A minibinder for the UPF0102 protein Mflv_4140

This site on Mflv_4140, a UPF0102 protein from Actinomycetes, poses a problem of mixed chemistry. An arginine-rich helix lies beside nonpolar side chains, and the flanking loops carry aromatic rings and charges of both signs. A binder has to cover the nonpolar surface while leaving each charge either a partner or access to water. Nothing here is measured: structures and outcomes alike are computed predictions.

Target sequence: MTRTDTRAGVGALGEQLAVDYLQGLGLRVLARNWRCRYGELDVVVADDAVQAVVFVEVKTRTTDRFGGVAEAVTPVKVRRLRRLAGLWLSEQDARWESVRLDVVTVRIGQGRSPELTHIEGVG

Starting binder, 93 residues: DDDDDILKRKAYSIFWYLGGLDDEDFKELNPGLYEAASIIYKLENNGKSFKDLTKKQKKLLVEVIKLLAEKDEIFKKYSQKAIDLAIKLIENN

Co-folded model of the target and the binder:
């Protein structure tokens, strides 16, 4: 077992769990791990019922330690996500009526079922 | 027309970009970037439109867009048509 495999594997699992959750809500995945020089967008989904594009930041953790959600939604991080969302949207020829930023946190491990928290509209 | 609607969406993506401006990423282009982002943020949070802005606020937004189009490597990815429409939307409302 390598130390890097354990952490990389947890992050990938957390993202897949978030995608499964979002798809279970009826949302359609438009992009995953989109990157540019100045950052990345974790998951982009469409809510076709209301023609919304939702940019989802996924945070995976292995502890119950408080504070991780607050760091995911700091004003600096929200501003960065808005810029990246603007750039992603500029590359699309799709129609949309609204745009939203969400956060999904996923707690994994410790012999327990994964726990997800979904915070809508952080920006 | 469908092509006009798509271009309008691309212009609106510029407003998303503006709302994300901060001084850290644009140290050398720092005239009024925080204020421009604050204007956009207040519009979205208060359900207001560009018609509710003063002439001075509209002028600031247009000046920031033009400066970004000239100096910001990321912003240069926006097409000139989308940039022109964004400016028109600010000025004509």
């Amino acid at each position: 077992m390598t130390r890097t495999d354990t952490r990389a594997g947890v992050g990938a699992l957390g993202e897949q769990l978030a995608v499964d959750y979002l798809q279970g809500l009826g949302l359609r995945v438009l992009a995953r791990n989109w990157r540019c020089r100045y950052g990345e967008l974790d998951v982009v989904v469409a809510d076709d019922a209301v023609q919304a594009v939702v940019f989802v930041e996924v945070k995976t953790r292995t502890t119950d330690r408080f504070g991780g959600v607050a760091e995911a939604v700091t004003p600096v991080k929200v501003r960065r996500l808005r810029r990246l969302a603007g750039l992603w949207l500029s590359e699309q020829d799709a129609r949309w009526e609204s745009v939203r930023l969400d956060v999904v946190t996923v707690r994994i491990g410790q012999g327990r079922s994964p726990e997800l928290t979904h915070i809508e509209g952080v920006g | 027309d469908d092509d006009d609607d798509i271009l309008k969406r691309k212009a609106y993506s510029i407003f998303w970009y503006l709302g994300g401006l901060d001084d850290e990423d644009f140290k050398e282009l720092n005239p009024g970037l925080y204020e421009a982002a604050s204007i956009i943020y207040k519009l979205e949070n208060n359900g207001k439109s560009f018609k509710d802005l003063t002439k001075k606020q509209k002028k600031l937004l247009v000046e920031v867009i033009k400066l970004l189009a000239e100096k910001d490597e990321i912003f240069k990815k926006y097409s000139q048509k989308a940039i022109d429409l964004a400016i028109k939307l600010i000025e004509n409302n």

At the start, the binder's first helix runs from target R95 and W96 to target R82 and R83. Its second and third helices meet the arginine-rich helix, and a later loop reaches target Y38, L87 and S90. Each mutant is made from, and compared with, the working design, meaning the best so far. All edits are to the binder.

The predicted consequence of W16->K with L21->E is greatly weakened binding. Binder W16, in the first helix, lies against target R82, V99 and L101, while loop residue L21 only grazes target R79 and R83. The mutant cannot be placed reliably. Trading a broad ring for a positive charge beside an arginine is a plausible cause, though the edits are not separated.

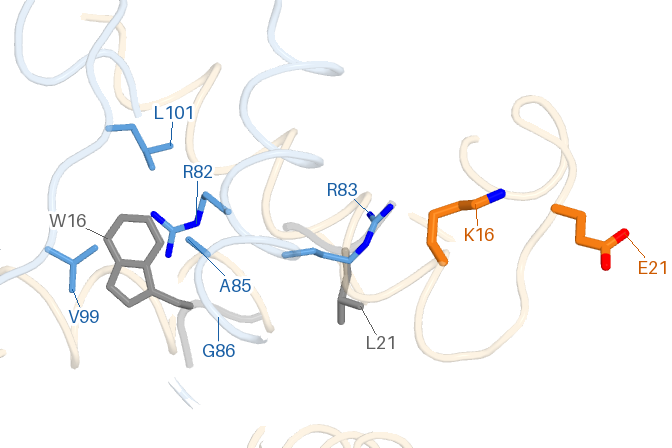
W16->K and L21->E laid onto the earlier pose, with old side chains gray, new ones orange and target residues, including R82, R83, V99 and L101, blue. Throughout, dashed lines are the polar contacts of just the one model drawn; only those that persist from model to model count as bonds in the text.

For R9->Y with F26->L, predicted affinity is severely compromised. Binder R9, in the first helix, rests on target W96, hydrogen-bonds to its backbone and forms a salt bridge with target E97. Binder F26, in the second helix, touches target R83. No dependable complex emerges, perhaps because tyrosine cannot reproduce the charge pairing, although the lost phenyl ring may also matter.

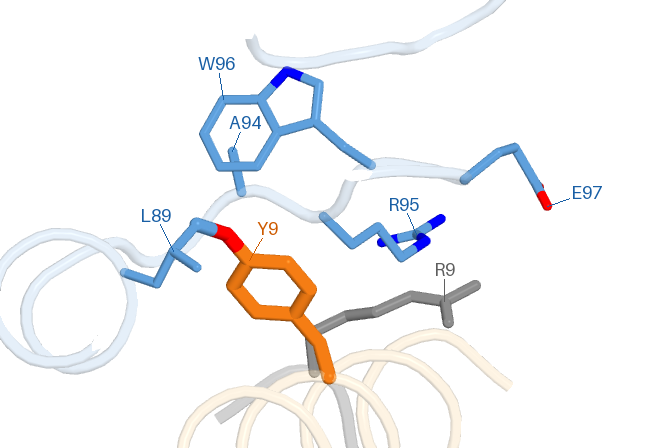
R9->Y beside target R95, W96 and E97.

D2->T with D5->T is expected to be highly detrimental to binding. Both aspartates, at the start of the first helix, form salt bridges with target R95. Neutral threonines cannot do so, and the mutant finds no settled position, which suggests that negative charge helps secure this end.

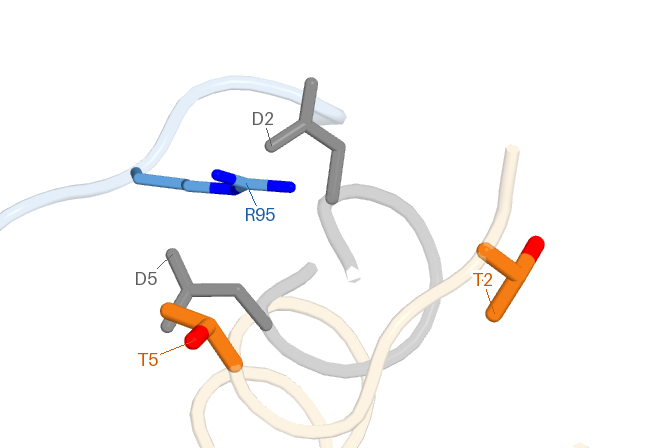
D2->T and D5->T beside target R95.

With I74->E and S79->D introduced, predicted affinity rises, and this mutant becomes the working design. In the binder's loop, I74 touches target Y38 and L87. E74 keeps those contacts, adds target C36 and R37, and hydrogen-bonds to the latter's backbone, as isoleucine's side chain cannot. Binder position 79 has no lasting contact either way. Elsewhere, hydrogen bonds from binder K10 and G20 give way to ones from S13 and Y17, so the gain may be distributed.

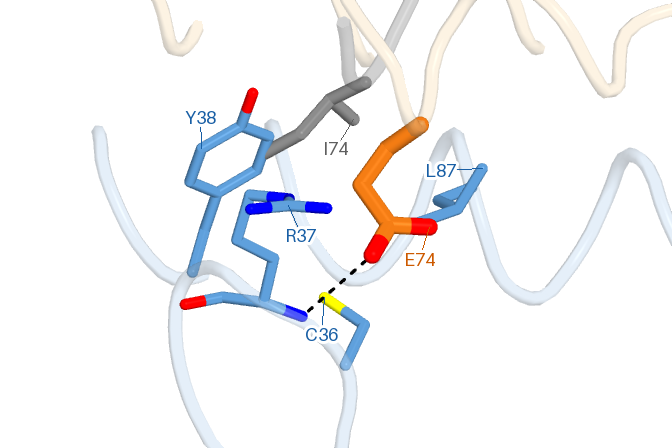
I74->E among target C36, R37, Y38 and L87.

Grafting N30->D onto the working design improves its modelled grip, and the edit is kept. Neither residue at this loop position steadily touches the target, and binder S13 loses its hydrogen bond to the backbone of target G86. The contacts do not explain the gain, though long-range attraction to the target's arginines is possible.

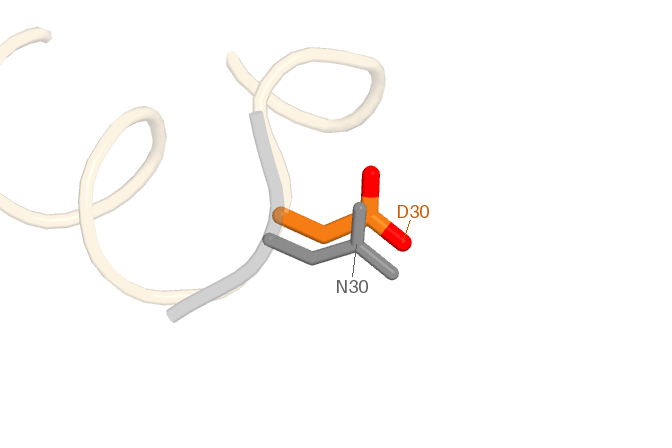
N30->D, with no target residue near enough to draw.

The computed consequence of L21->K with Y78->L is much weaker binding. Binder L21 now leans on target R83, while loop residue Y78 touches target S90 and hydrogen-bonds to the backbone of target G86. The mutant's placement is uncertain. Leucine lacks the hydroxyl for that bond and lysine brings positive charge near an arginine, so either could be responsible.

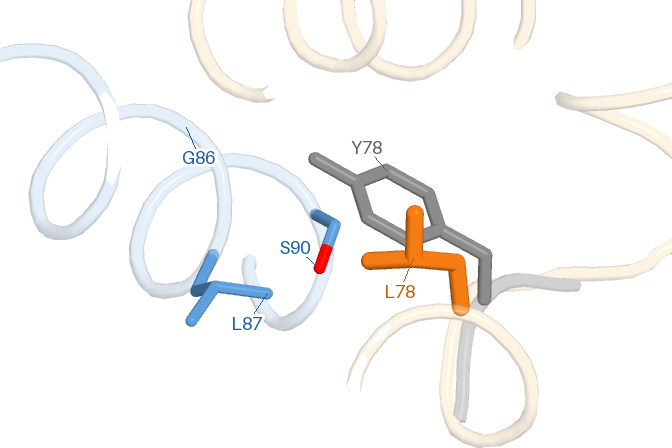
Y78->L beside target G86, L87 and S90.

For R9->K, D25->G, E44->M and D72->H together, predicted affinity is badly compromised. Binder D25 in the second helix and D72 in the loop pair with target R83, and E44 in the third helix pairs with target R82. D72 also hydrogen-bonds to target Y38. No reliable arrangement is found. Removing these acids probably leaves the arginines unsatisfied, and lysine may not span target W96 and E97 as binder R9 does.

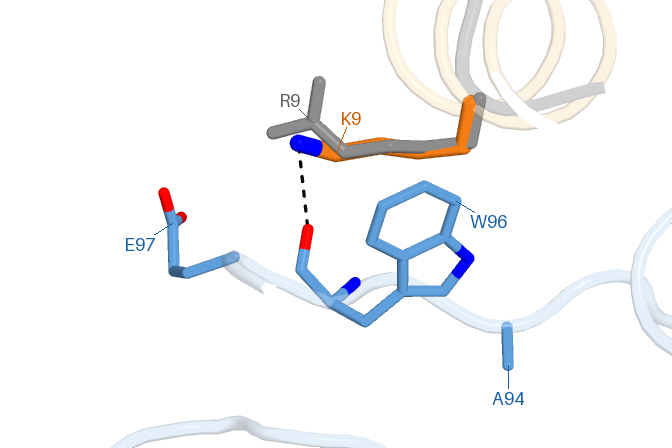
R9->K beside target A94, W96 and E97.

D5->E with L33->V is predicted to benefit binding, and both edits carry forward. Binder E5 still lies against target R95 but lacks the salt bridge that D5 makes. Position 33, in the third helix, has no regular contact before or after. The contacts leave the improvement unexplained, but this particular salt bridge appears dispensable.

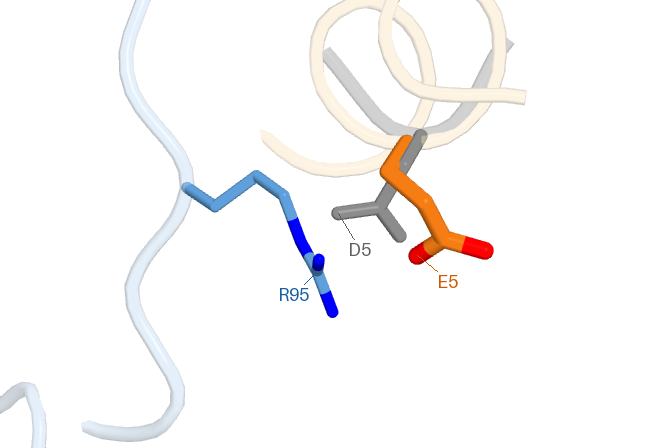
D5->E beside target R95.

With E74->I introduced, computed affinity falls sharply. The restored isoleucine still touches target R37, Y38 and L87, but the hydrogen bond to the R37 backbone disappears, as does the one from binder Y17 to target R83. This lone edit isolates the value of glutamate here, and suggests that the target loop rewards a polar anchor beyond simple packing.

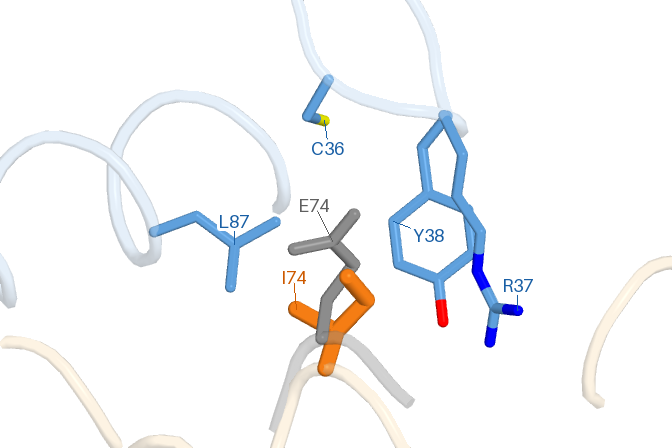
E74->I among target C36, R37, Y38 and L87.

Grafting A37->R onto the working design leaves its predicted grip about the same, and the mutant is not adopted. Neither alanine nor arginine at this position in the binder's third helix keeps steady contact with the target, which fits a neutral result.

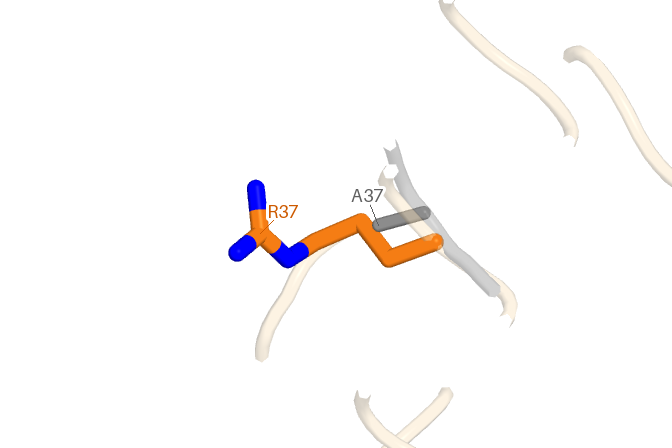
A37->R, with no target residue close enough to show.

The predicted consequence of D4->E, D23->A, A37->R and K42->M is stronger binding, and all four join the working design. Of these helical positions, only binder R37 engages the target, lying against target R79 despite their like charges. Binder D22 gains a salt bridge to that same arginine and W16 a backbone hydrogen bond to target R82, while binder Y17 loses its bond to target R83. Since A37->R alone is neutral, the gain probably depends on the other edits or on the combination.

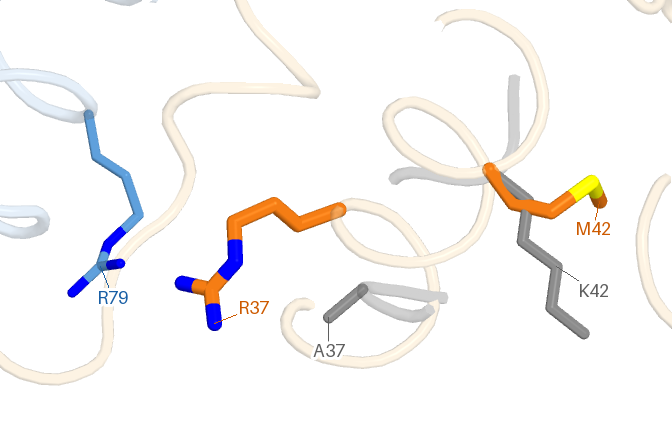
A37->R and K42->M with target R79, the old binder laid onto the new pose.

For Y17->W, F26->Q, D72->W and E74->Q, modelled affinity is heavily compromised. Binder Y17, in the first helix, rests on target R83 and L87, and binder F26 also meets R83. Binder D72 and E74 hydrogen-bond to target Y38 and the backbone of target R37, respectively. The mutant has no trustworthy placement. Crowding by the tryptophans and the loss of negative charge are both credible causes.

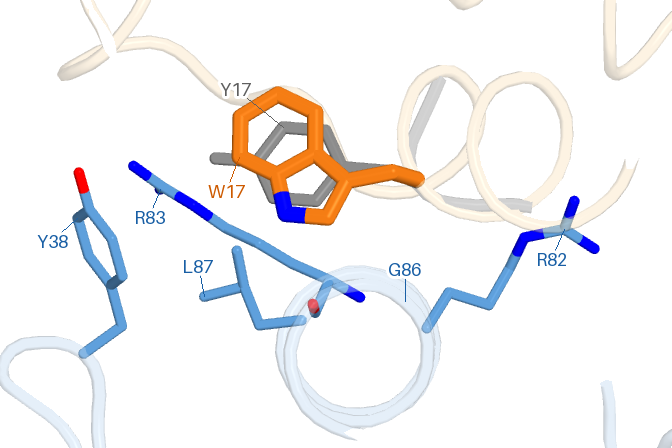
Y17->W near target Y38, R82, R83, G86 and L87.

S13->W with F75->M is predicted to be very harmful to binding. Binder S13, in the first helix, sits against target G86 and L89 and hydrogen-bonds to the glycine's backbone. Tryptophan reaches target L89 and V99 but gives up that bond, and binder R9 and Y12 no longer rest on target W96. Its bulk may pry the helix away, although loop position 75 also loses a faint contact with target L87.

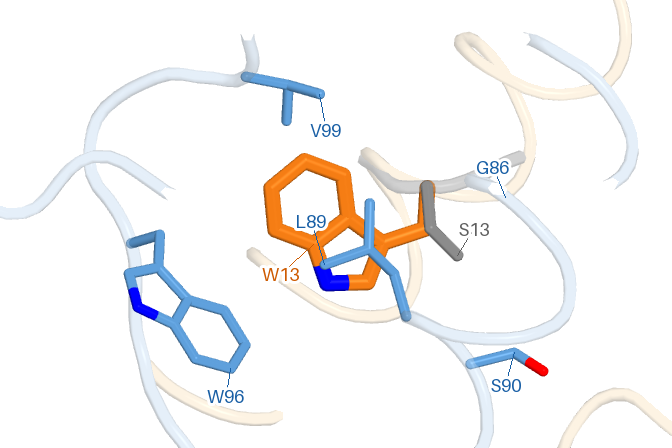
S13->W among target G86, L89, S90, W96 and V99.

With D2->F and L21->D introduced, expected affinity drops steeply. Binder position 2 exchanges its salt bridge to target R95 for a glancing contact with target D93. Position 21 stays marginal, while binder D22 switches from target R79 to R80. The lost pairing with R95 may explain the result, as it may for the threonine mutant, but neither mutant tests position 2 alone.

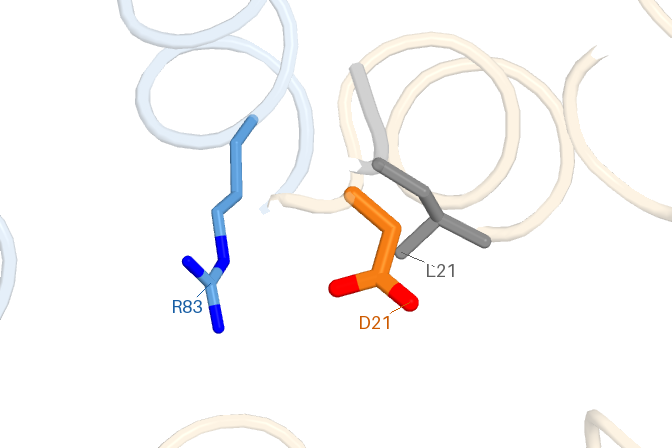
L21->D beside target R83.

Grafting R9->M and G20->L onto the working design greatly loosens its predicted grip. Methionine cannot replace the salt bridge from binder R9 to target E97. Binder G20, at the end of the first helix, hydrogen-bonds through its backbone to target R83, an approach that leucine might obstruct. With no convincing complex to inspect, both explanations remain inferences.

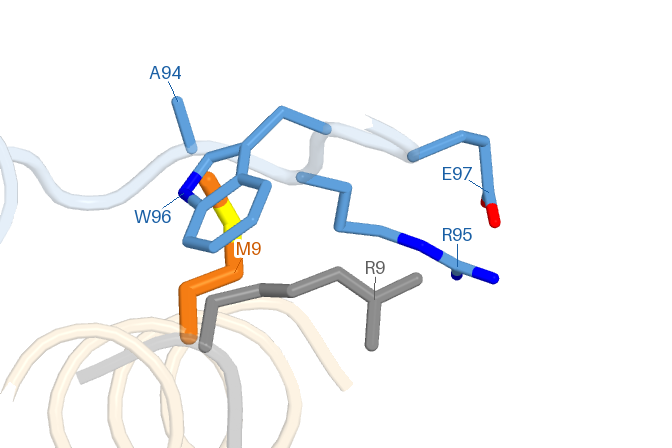
R9->M laid onto the earlier pose, beside target A94, R95, W96 and E97.

The computed consequence of G19->T with Y78->A is far weaker binding. In the first helix, T19 turns glycine's slight contact with target R82 into packing and a hydrogen bond. Binder A78, however, loses the tyrosine's hold on target G86, L87 and S90, and binder S13 also parts from G86. Those losses seem to outweigh the new bond.

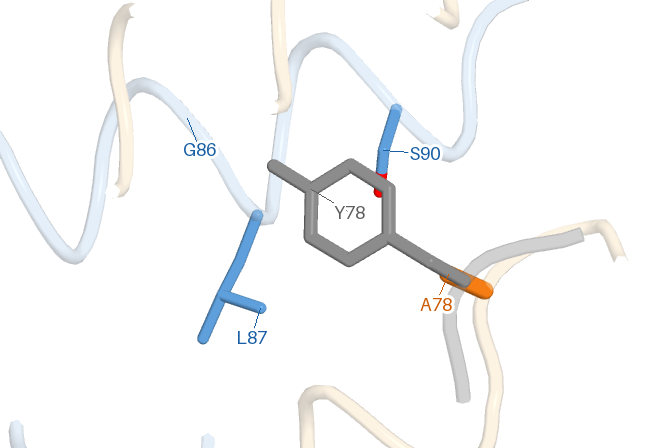
Y78->A beside target G86, L87 and S90.

The best design overall therefore carries D4->E, D5->E, D23->A, N30->D, L33->V, A37->R, K42->M, I74->E and S79->D. It is predicted to bind far better than the start, with a confidently modelled interface.

Final sequence: DDDEEILKRKAYSIFWYLGGLDAEDFKELDPGVYEARSIIYMLENNGKSFKDLTKKQKKLLVEVIKLLAEKDEEFKKYDQKAIDLAIKLIENN

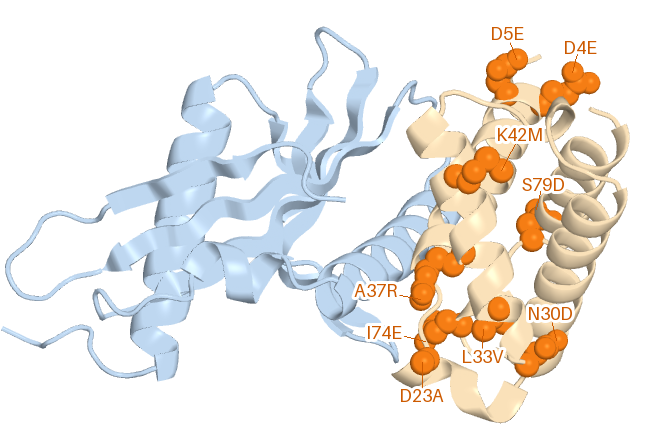
The final complex, with the target pale blue, the binder pale orange and side chains that differ from the start as orange spheres.

The predictions favor a binder whose first helix carries the centre of the interface: W16 over target R82, V99 and L101, a small polar S13 against target G86, and R9 joining target W96 and E97. In the binder's loop, they favor Y78 for packing and a hydrogen bond to the target's backbone, and glutamate at 74 for the backbone of target R37. The preference at 74 is the best supported of these, since the others rest on combined edits.

Around that centre, the predictions favor acids facing the target's arginines, with binder D2, D22, D25 and E44 meeting target R95, R79, R83 and R82, respectively. Aspartate at binder position 30 also helps without steady contact. They disfavor mutants that strip away such salt bridges, replace binder R9, W16 or Y78, add bulk at positions 13 or 20, or put either charge at position 21, although accompanying edits may share the blame.